# Side-chain swaps in a minibinder against TsaE

The target is TsaE from a gammaproteobacterium, a protein involved in making the tRNA modification threonylcarbamoyladenosine.

Target sequence: MNPSIILEKEKDTIKLGRKIAELLPKKYCGWMILLEGELGVGKTTLARAILGEFGHKGAVPSPTYTLVEPYDFPDGIIYHIDLYRVISLNEIEFLGWSDLYSGLMIIEWAEKFPALVNEADILIKLNYYSHGRACQLISISKRGSEILKSFKHDFFDLK

Starting binder, a 65-residue minibinder: SERERIIEAAEEELEEAARRGENTNGFKFFIRLLRASIRDAEIFEEVLESFVEFLERKRAELAAR

Predicted complex (target, then binder):
Amino acid sequence: MNPSIILEKEKDTIKLGRKIAELLPKKYCGWMILLEGELGVGKTTLARAILGEFGHKGAVPSPTYTLVEPYDFPDGIIYHIDLYRVISLNEIEFLGWSDLYSGLMIIEWAEKFPALVNEADILIKLNYYSHGRACQLISISKRGSEILKSFKHDFFDLK
Amino acid sequence: SERERIIEAAEEELEEAARRGENTNGFKFFIRLLRASIRDAEIFEEVLESFVEFLERKRAELAAR
């Protein structure tokens, strides 16, 4: 149903992130993008590429220990979130999760909480494959589906 | 359905908290997840258990006022 996209080198992961950022609406508050995959598979590289396309110029460290890293832009805020160390929905509530809908949420390890997956717009699954990675883009919401229609045309045609 | 009635009851708790002038973000968080999970009994039950824990915490906070 959702064919795998082969990411042979890190530059392909970076290109994927830039393309996703280009397709997001100008008013992106409340959007939720999930990054799923094993440690080291490229989730933070993908998040960095998205942030870079919005104009971020500095480091993008993994937020595994900080949980939430905010990034400010002229058109809004993007939260880079890592739920690896979180063990319950009550901890997520306690973080003030409802306040994060004020921006775009890019979330690593959200699959630990299936209820959050149901709330997402786009799920990006990254897997190790051969000497590189394979990626599946899955729409969860209607607006996520609209974005991915545009993406498939552009990405598959150029690769 | 049983899950729809549970969500309705949760919405009443939210409205009561709002009438007391309390922050309703936690109620909104759990109600949103209950609604999103209404077709999956297993996920719904997990969210409901967490919501009950949240309500117990809120009642303890009110009792301490």

The site lies on the target's helices. It mixes nonpolar residues (Leu89, Ile92, Trp97, Pro114, Ala115, Leu116) with polar ones (Asn90, Ser98, Tyr101, Asn118) and acids (Glu93, Asp99, Glu119). The binder meets it with its second and third helices.

All structures and binding effects here come from computation, not from experiment. Each variant is built on, and compared with, the best design so far, called the reference.

## L33K

Is predicted binding lower or higher after L33K?

Much lower. In the reference, Leu33 on the binder's second helix rests against the target's Leu89, Ala115 and Leu116. With lysine there, no reliable complex is predicted. A likely reason is that a charged group loses its surrounding water in this greasy patch and gets little in return.

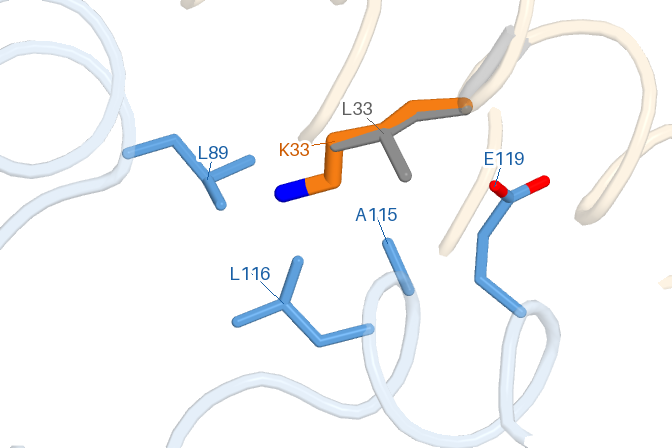
L33K laid onto the reference pose near the target's Leu89, Ala115, Leu116 and Glu119, with the old side chain gray, the new one orange and target residues blue. The close-ups each come from a single predicted structure, whose polar contacts are dashed; the description keeps to bonds found in a majority of the models.

## I43V

Is I43V favourable or unfavourable for predicted binding?

Favourable, and this variant becomes the reference. Ile43, on the binder's third helix, lies against the target's Pro114 and Ala115. Valine is also branched and nonpolar, but one carbon smaller, and it keeps the same partners. The contacts therefore leave the improvement unexplained.

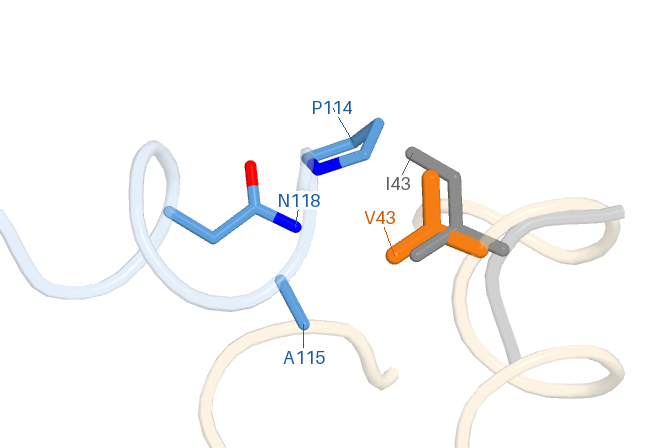
I43V beside the target's Pro114, Ala115 and Asn118.

## L33R

How does binding fare in the model with L33R?

It is severely impaired, and the binder has no dependable placement. Leu33 in the reference touches the target's Glu119 as well as Leu89, Ala115 and Leu116. Arginine could in principle pair with that glutamate, but as with lysine, the mostly nonpolar surroundings seem to suit a long, charged side chain poorly.

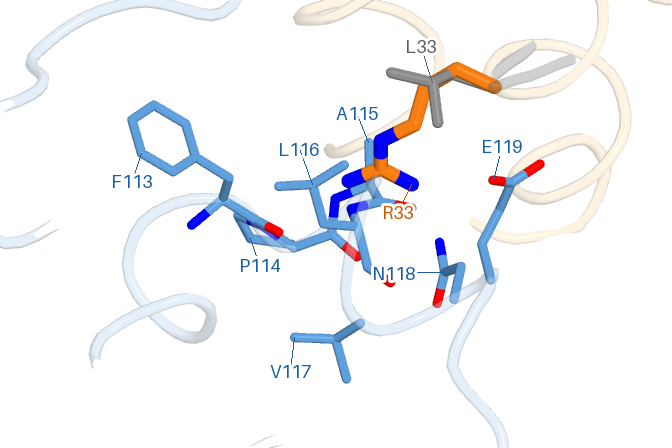
L33R laid onto the reference pose, with the target's Phe113 through Glu119.

## G26H/R32F/S37W/F54K

Gain, loss or no change in predicted binding from G26H/R32F/S37W/F54K?

A large loss, with no trustworthy pose. In the reference, the binder's Gly26 grazes the target's Glu93, Arg32 leans on Tyr101 and Glu119, Ser37 hydrogen-bonds to Asn118, and Phe54 lies against Glu93. The swaps crowd three rings onto the second helix and replace a ring on the third with a charge. Any of them could be responsible.

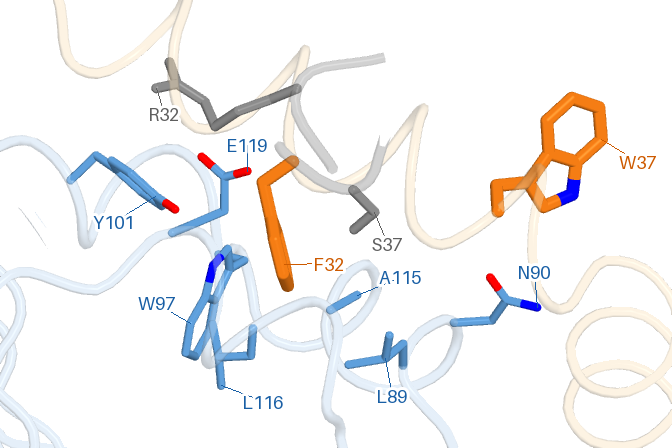
R32F and S37W, with target residues including Trp97, Tyr101, Ala115, Leu116 and Glu119.

## V47F

Does V47F make this a weaker binder in the prediction?

Yes, far weaker. Val47, on the binder's third helix, only brushes the target's Leu89 and Ala115. Phenylalanine might seem a way to reach further into that nonpolar patch, yet the variant gives no convincing complex. Perhaps the ring is too large for the gap.

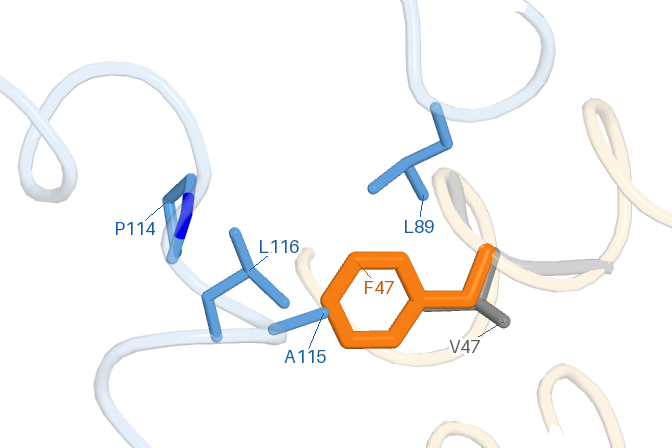
V47F laid onto the reference pose near the target's Leu89, Pro114, Ala115 and Leu116.

## R32P

Does computed binding go down or up with R32P?

Down. The binder's Arg32 lies along the target's Tyr101 and Glu119, whereas proline just skims Glu119. Packing is also lost between binder Asn25 and target Ser98, binder Phe30 and target Asn90, and binder Leu33 and target Leu89. Proline lacks the backbone hydrogen that a helix needs, so a distorted second helix may explain this wider loosening.

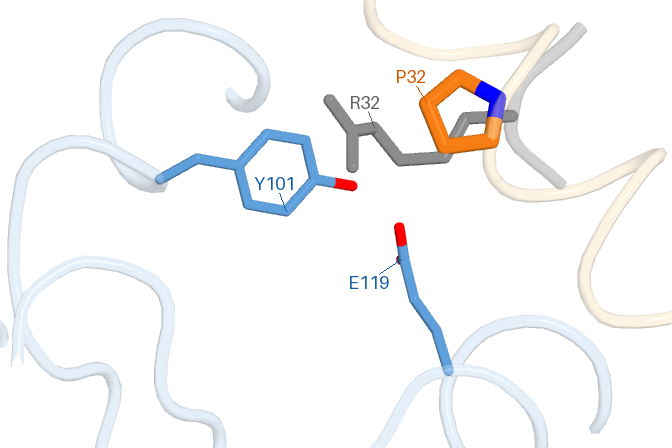
R32P beside the target's Tyr101 and Glu119.

## F29Y

Does the prediction count F29Y as favourable or unfavourable?

Strongly unfavourable. Phe29, on the binder's second helix, nestles among the target's Leu89, Ile92, Glu93 and Trp97. Tyrosine adds only a hydroxyl, yet the model can no longer place the binder with confidence. The pocket may fit phenylalanine too closely to offer that hydroxyl room or a hydrogen-bond partner.

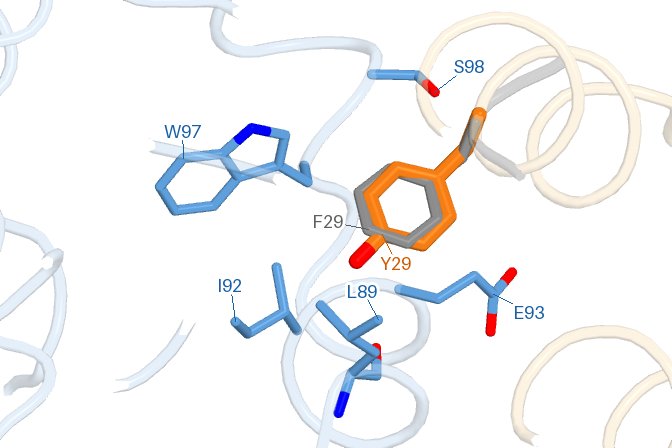
F29Y laid onto the reference pose among the target's Leu89, Ile92, Glu93, Trp97 and Ser98.

## A36G/R39D/D40Q/V43I

What is the predicted binding outcome of A36G/R39D/D40Q/V43I?

Improved binding, so all four swaps are carried into a new reference. The binder's Ala36 rested against the target's Asn118 and Glu119, while Gly36 makes a backbone hydrogen bond to Asn118. In the following loop, Asp40 hardly reached Asn118, but the longer, neutral Gln40 hydrogen-bonds to it. Position 39 has no lasting target contact before or after, and the restored Ile43 still meets Pro114 and Ala115.

Elsewhere, the binder's Phe30 gains contact with the target's Leu89, and Ser37 gives up its hydrogen bond to Asn118. The new bonding around Asn118 is a plausible cause, but no single swap can be credited.

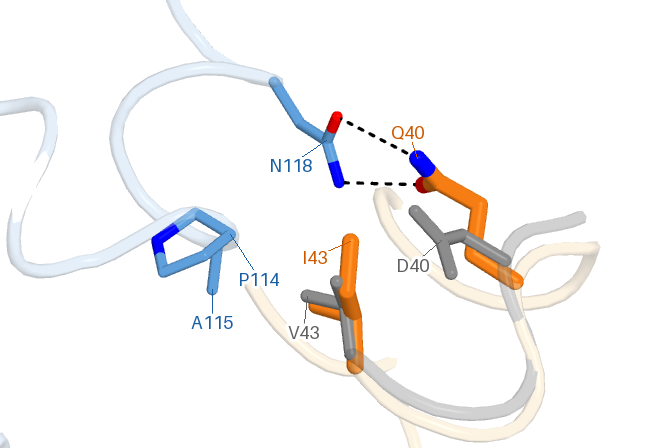
V43I and D40Q near the target's Pro114, Ala115 and Asn118.

## L33S/S37H/Q40S/E53N

Does L33S/S37H/Q40S/E53N bring a computed gain, a loss or no change?

A heavy loss, leaving the pose uncertain. A small polar serine replaces the binder's Leu33 at the target's nonpolar patch, and a bulkier histidine replaces Ser37, which lightly touched Asn118. Gln40 and Glu53, which hydrogen-bonded to the target's Asn118 and Asn90 respectively, are both shortened. The earlier swaps at position 33 make L33S a suspect, though its effect is not isolated here.

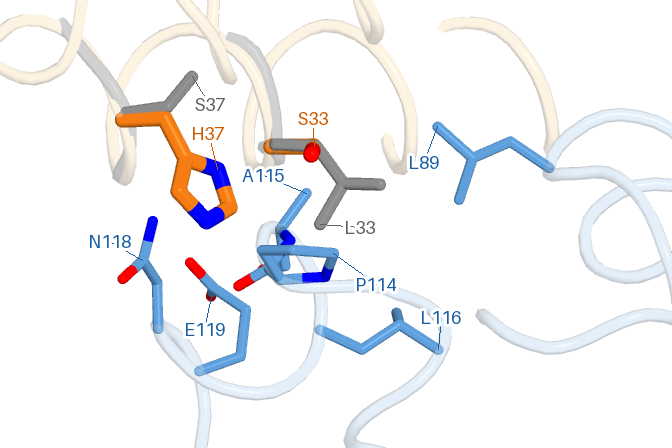
L33S and S37H laid onto the reference pose, with target residues including Leu89, Ala115, Leu116 and Asn118.

## A41P

Might A41P be expected to weaken binding?

No, it is predicted to strengthen it, and the variant becomes the reference. Neither alanine nor proline at binder position 41 holds a contact with the target, and the binder's Arg32 even loses its salt bridge to the target's Glu119. The contacts do not account for the gain. Position 41 begins the third helix, where proline is often well accommodated, so it may steady the turn out of the loop.

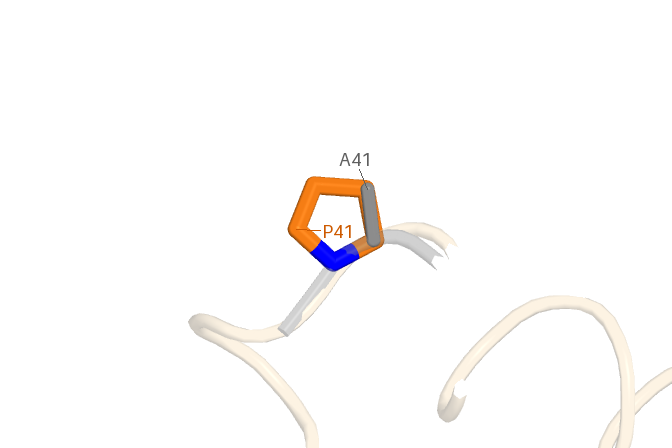
A41P, with no target residue near enough to be drawn.

## L14M

Is modelled binding lower or higher after L14M?

Neither; it is essentially the same, and the reference keeps leucine. Position 14 is on the binder's first helix, and neither of these similar nonpolar side chains engages the target. The binder's Val47 settles against the target's Leu89, with no evident benefit.

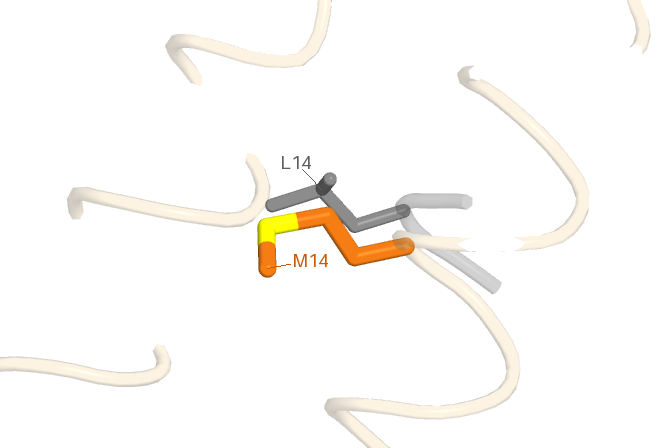
L14M, with no target residue in drawing range.

## F30V

Is F30V expected to help or hinder binding?

It is expected to hinder it greatly. Phe30, on the binder's second helix, spreads its ring against the target's Asn90 and Glu93, and valine keeps no stable contact there. The binder's Phe29 picks up the target's Leu116, and Ser50 gains a hydrogen bond to Asn90, but these do not compensate. Valine is probably too short to cover this surface, and it also favors helices less.

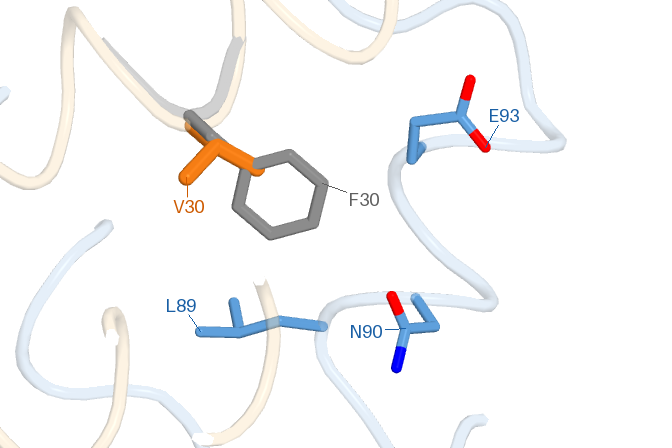
F30V near the target's Leu89, Asn90 and Glu93.

## V52L

How is the computed effect of V52L best described?

Binding is about unchanged, so valine stays. Although position 52 is on the binder's third helix, neither valine nor leucine makes a persistent contact with the target. The extra carbon apparently has nothing to add to the interface.

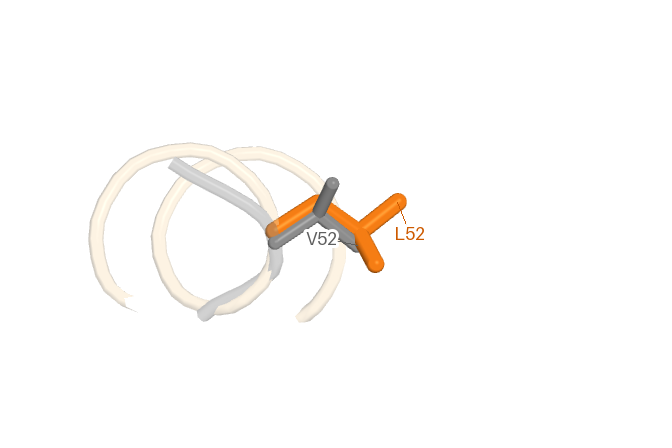
V52L, with no target residue close enough to show.

## F29Q/F30L/L33A/I43K

Predicted gain, loss or no change from F29Q/F30L/L33A/I43K?

A large loss, with no credible bound arrangement. The binder gives up the Phe29 ring beside the target's Ile92 and Trp97, and the Phe30 ring on Asn90 and Glu93. Leu33 shrinks to alanine at the Leu89 and Leu116 patch, and a charge replaces Ile43 beside Pro114 and Ala115. Losing so much nonpolar packing is the likely cause, though the blame cannot be divided among the swaps.

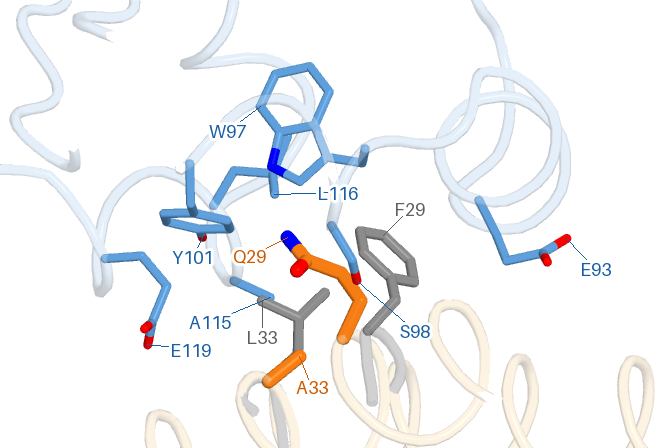
F29Q and L33A laid onto the reference pose, with target residues including Glu93, Trp97, Ala115 and Leu116.

## E12R

Would E12R leave the binder with weaker predicted binding?

Not weaker, just about equivalent, and the swap is not kept. It reverses a charge on the binder's first helix, where neither glutamate nor arginine maintains contact with the target. The site's acidic residues are presumably too distant for the positive charge to matter.

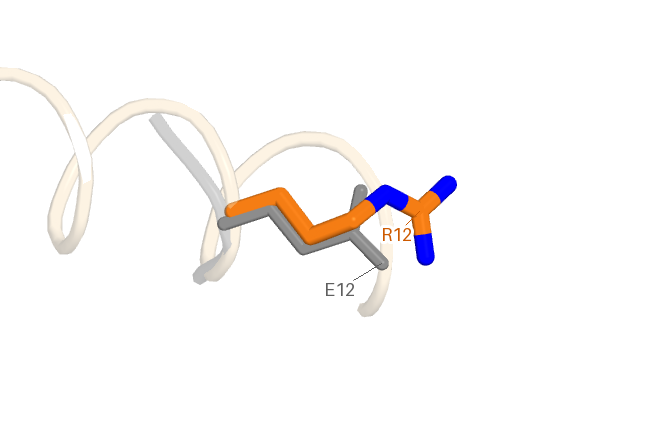
E12R, with no target residue near enough to appear.

## F29L

Does F29L lower or raise predicted binding?

It lowers it sharply. Leucine at binder position 29 still meets the target's Ile92, Glu93 and Trp97, but no longer reaches Leu89. The binder's Phe30 also slips off the target's Asn90, while Arg32 regains its salt bridge to Glu119. Together with F29Y, this suggests that the pocket needs the size and flat shape of phenylalanine, and that being nonpolar is not enough.

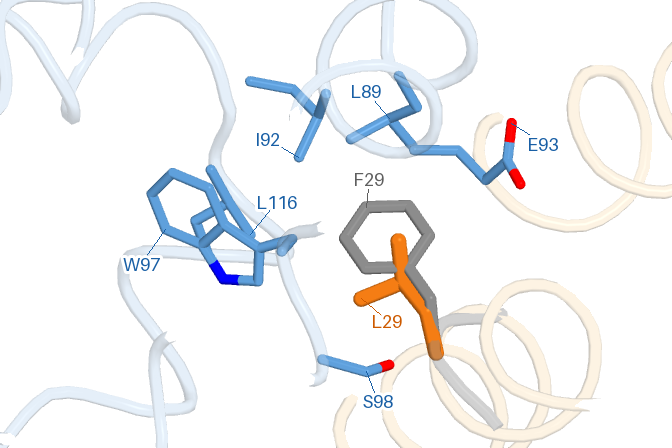
F29L among the target's Leu89, Ile92, Glu93, Trp97, Ser98 and Leu116.

## The overall best design

Which design comes out ahead?

The one reached with A41P, which has a confidently modelled interface and is predicted to bind far better than the start. Its net changes are A36G/R39D/D40Q/A41P, since I43V was later reversed.

Final binder: SERERIIEAAEEELEEAARRGENTNGFKFFIRLLRGSIDQPEIFEEVLESFVEFLERKRAELAAR

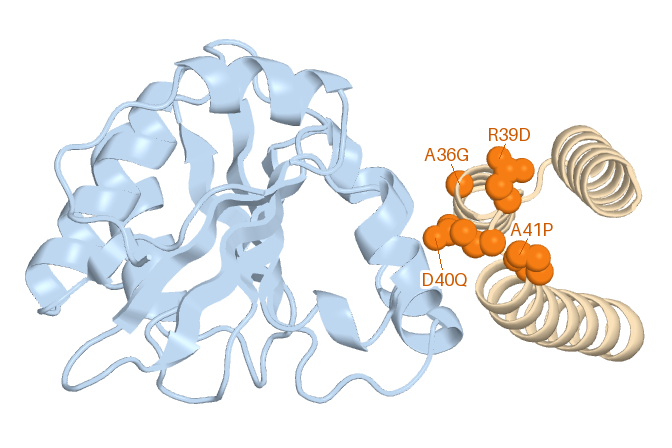
The final complex, with the target pale blue, the binder pale orange and side chains that differ from the start as orange spheres.

## What this target wants from a binder

What do the predictions favor?

They favor a closely fitted nonpolar core on the binder's second helix: phenylalanine at 29 in the pocket by the target's Ile92 and Trp97, phenylalanine at 30 over Asn90 and Glu93, and leucine at 33 against Leu89, Ala115 and Leu116. On the third helix, isoleucine or valine at 43 suits the target's Pro114 and Ala115.

Around that core, the best model has the binder's Gly36 backbone and Gln40 hydrogen-bonding to the target's Asn118, with Pro41 starting the next helix. Binder Arg32 lies along target Tyr101 and Glu119, and binder Asn25 bonds to target Ser98 and Asp99. The binder's Ser50, Glu53 and Arg57 bond to the target's Asn90, while Phe54 and Arg57 meet Glu93. Most of these surrounding contacts are not tested individually.

The predictions disfavor a positive charge at binder position 33, tyrosine or leucine at 29, valine at 30, a bulky ring at 47 and a mid-helix proline at 32. The swaps tried at 12, 14 and 52, which do not engage the target, make little predicted difference.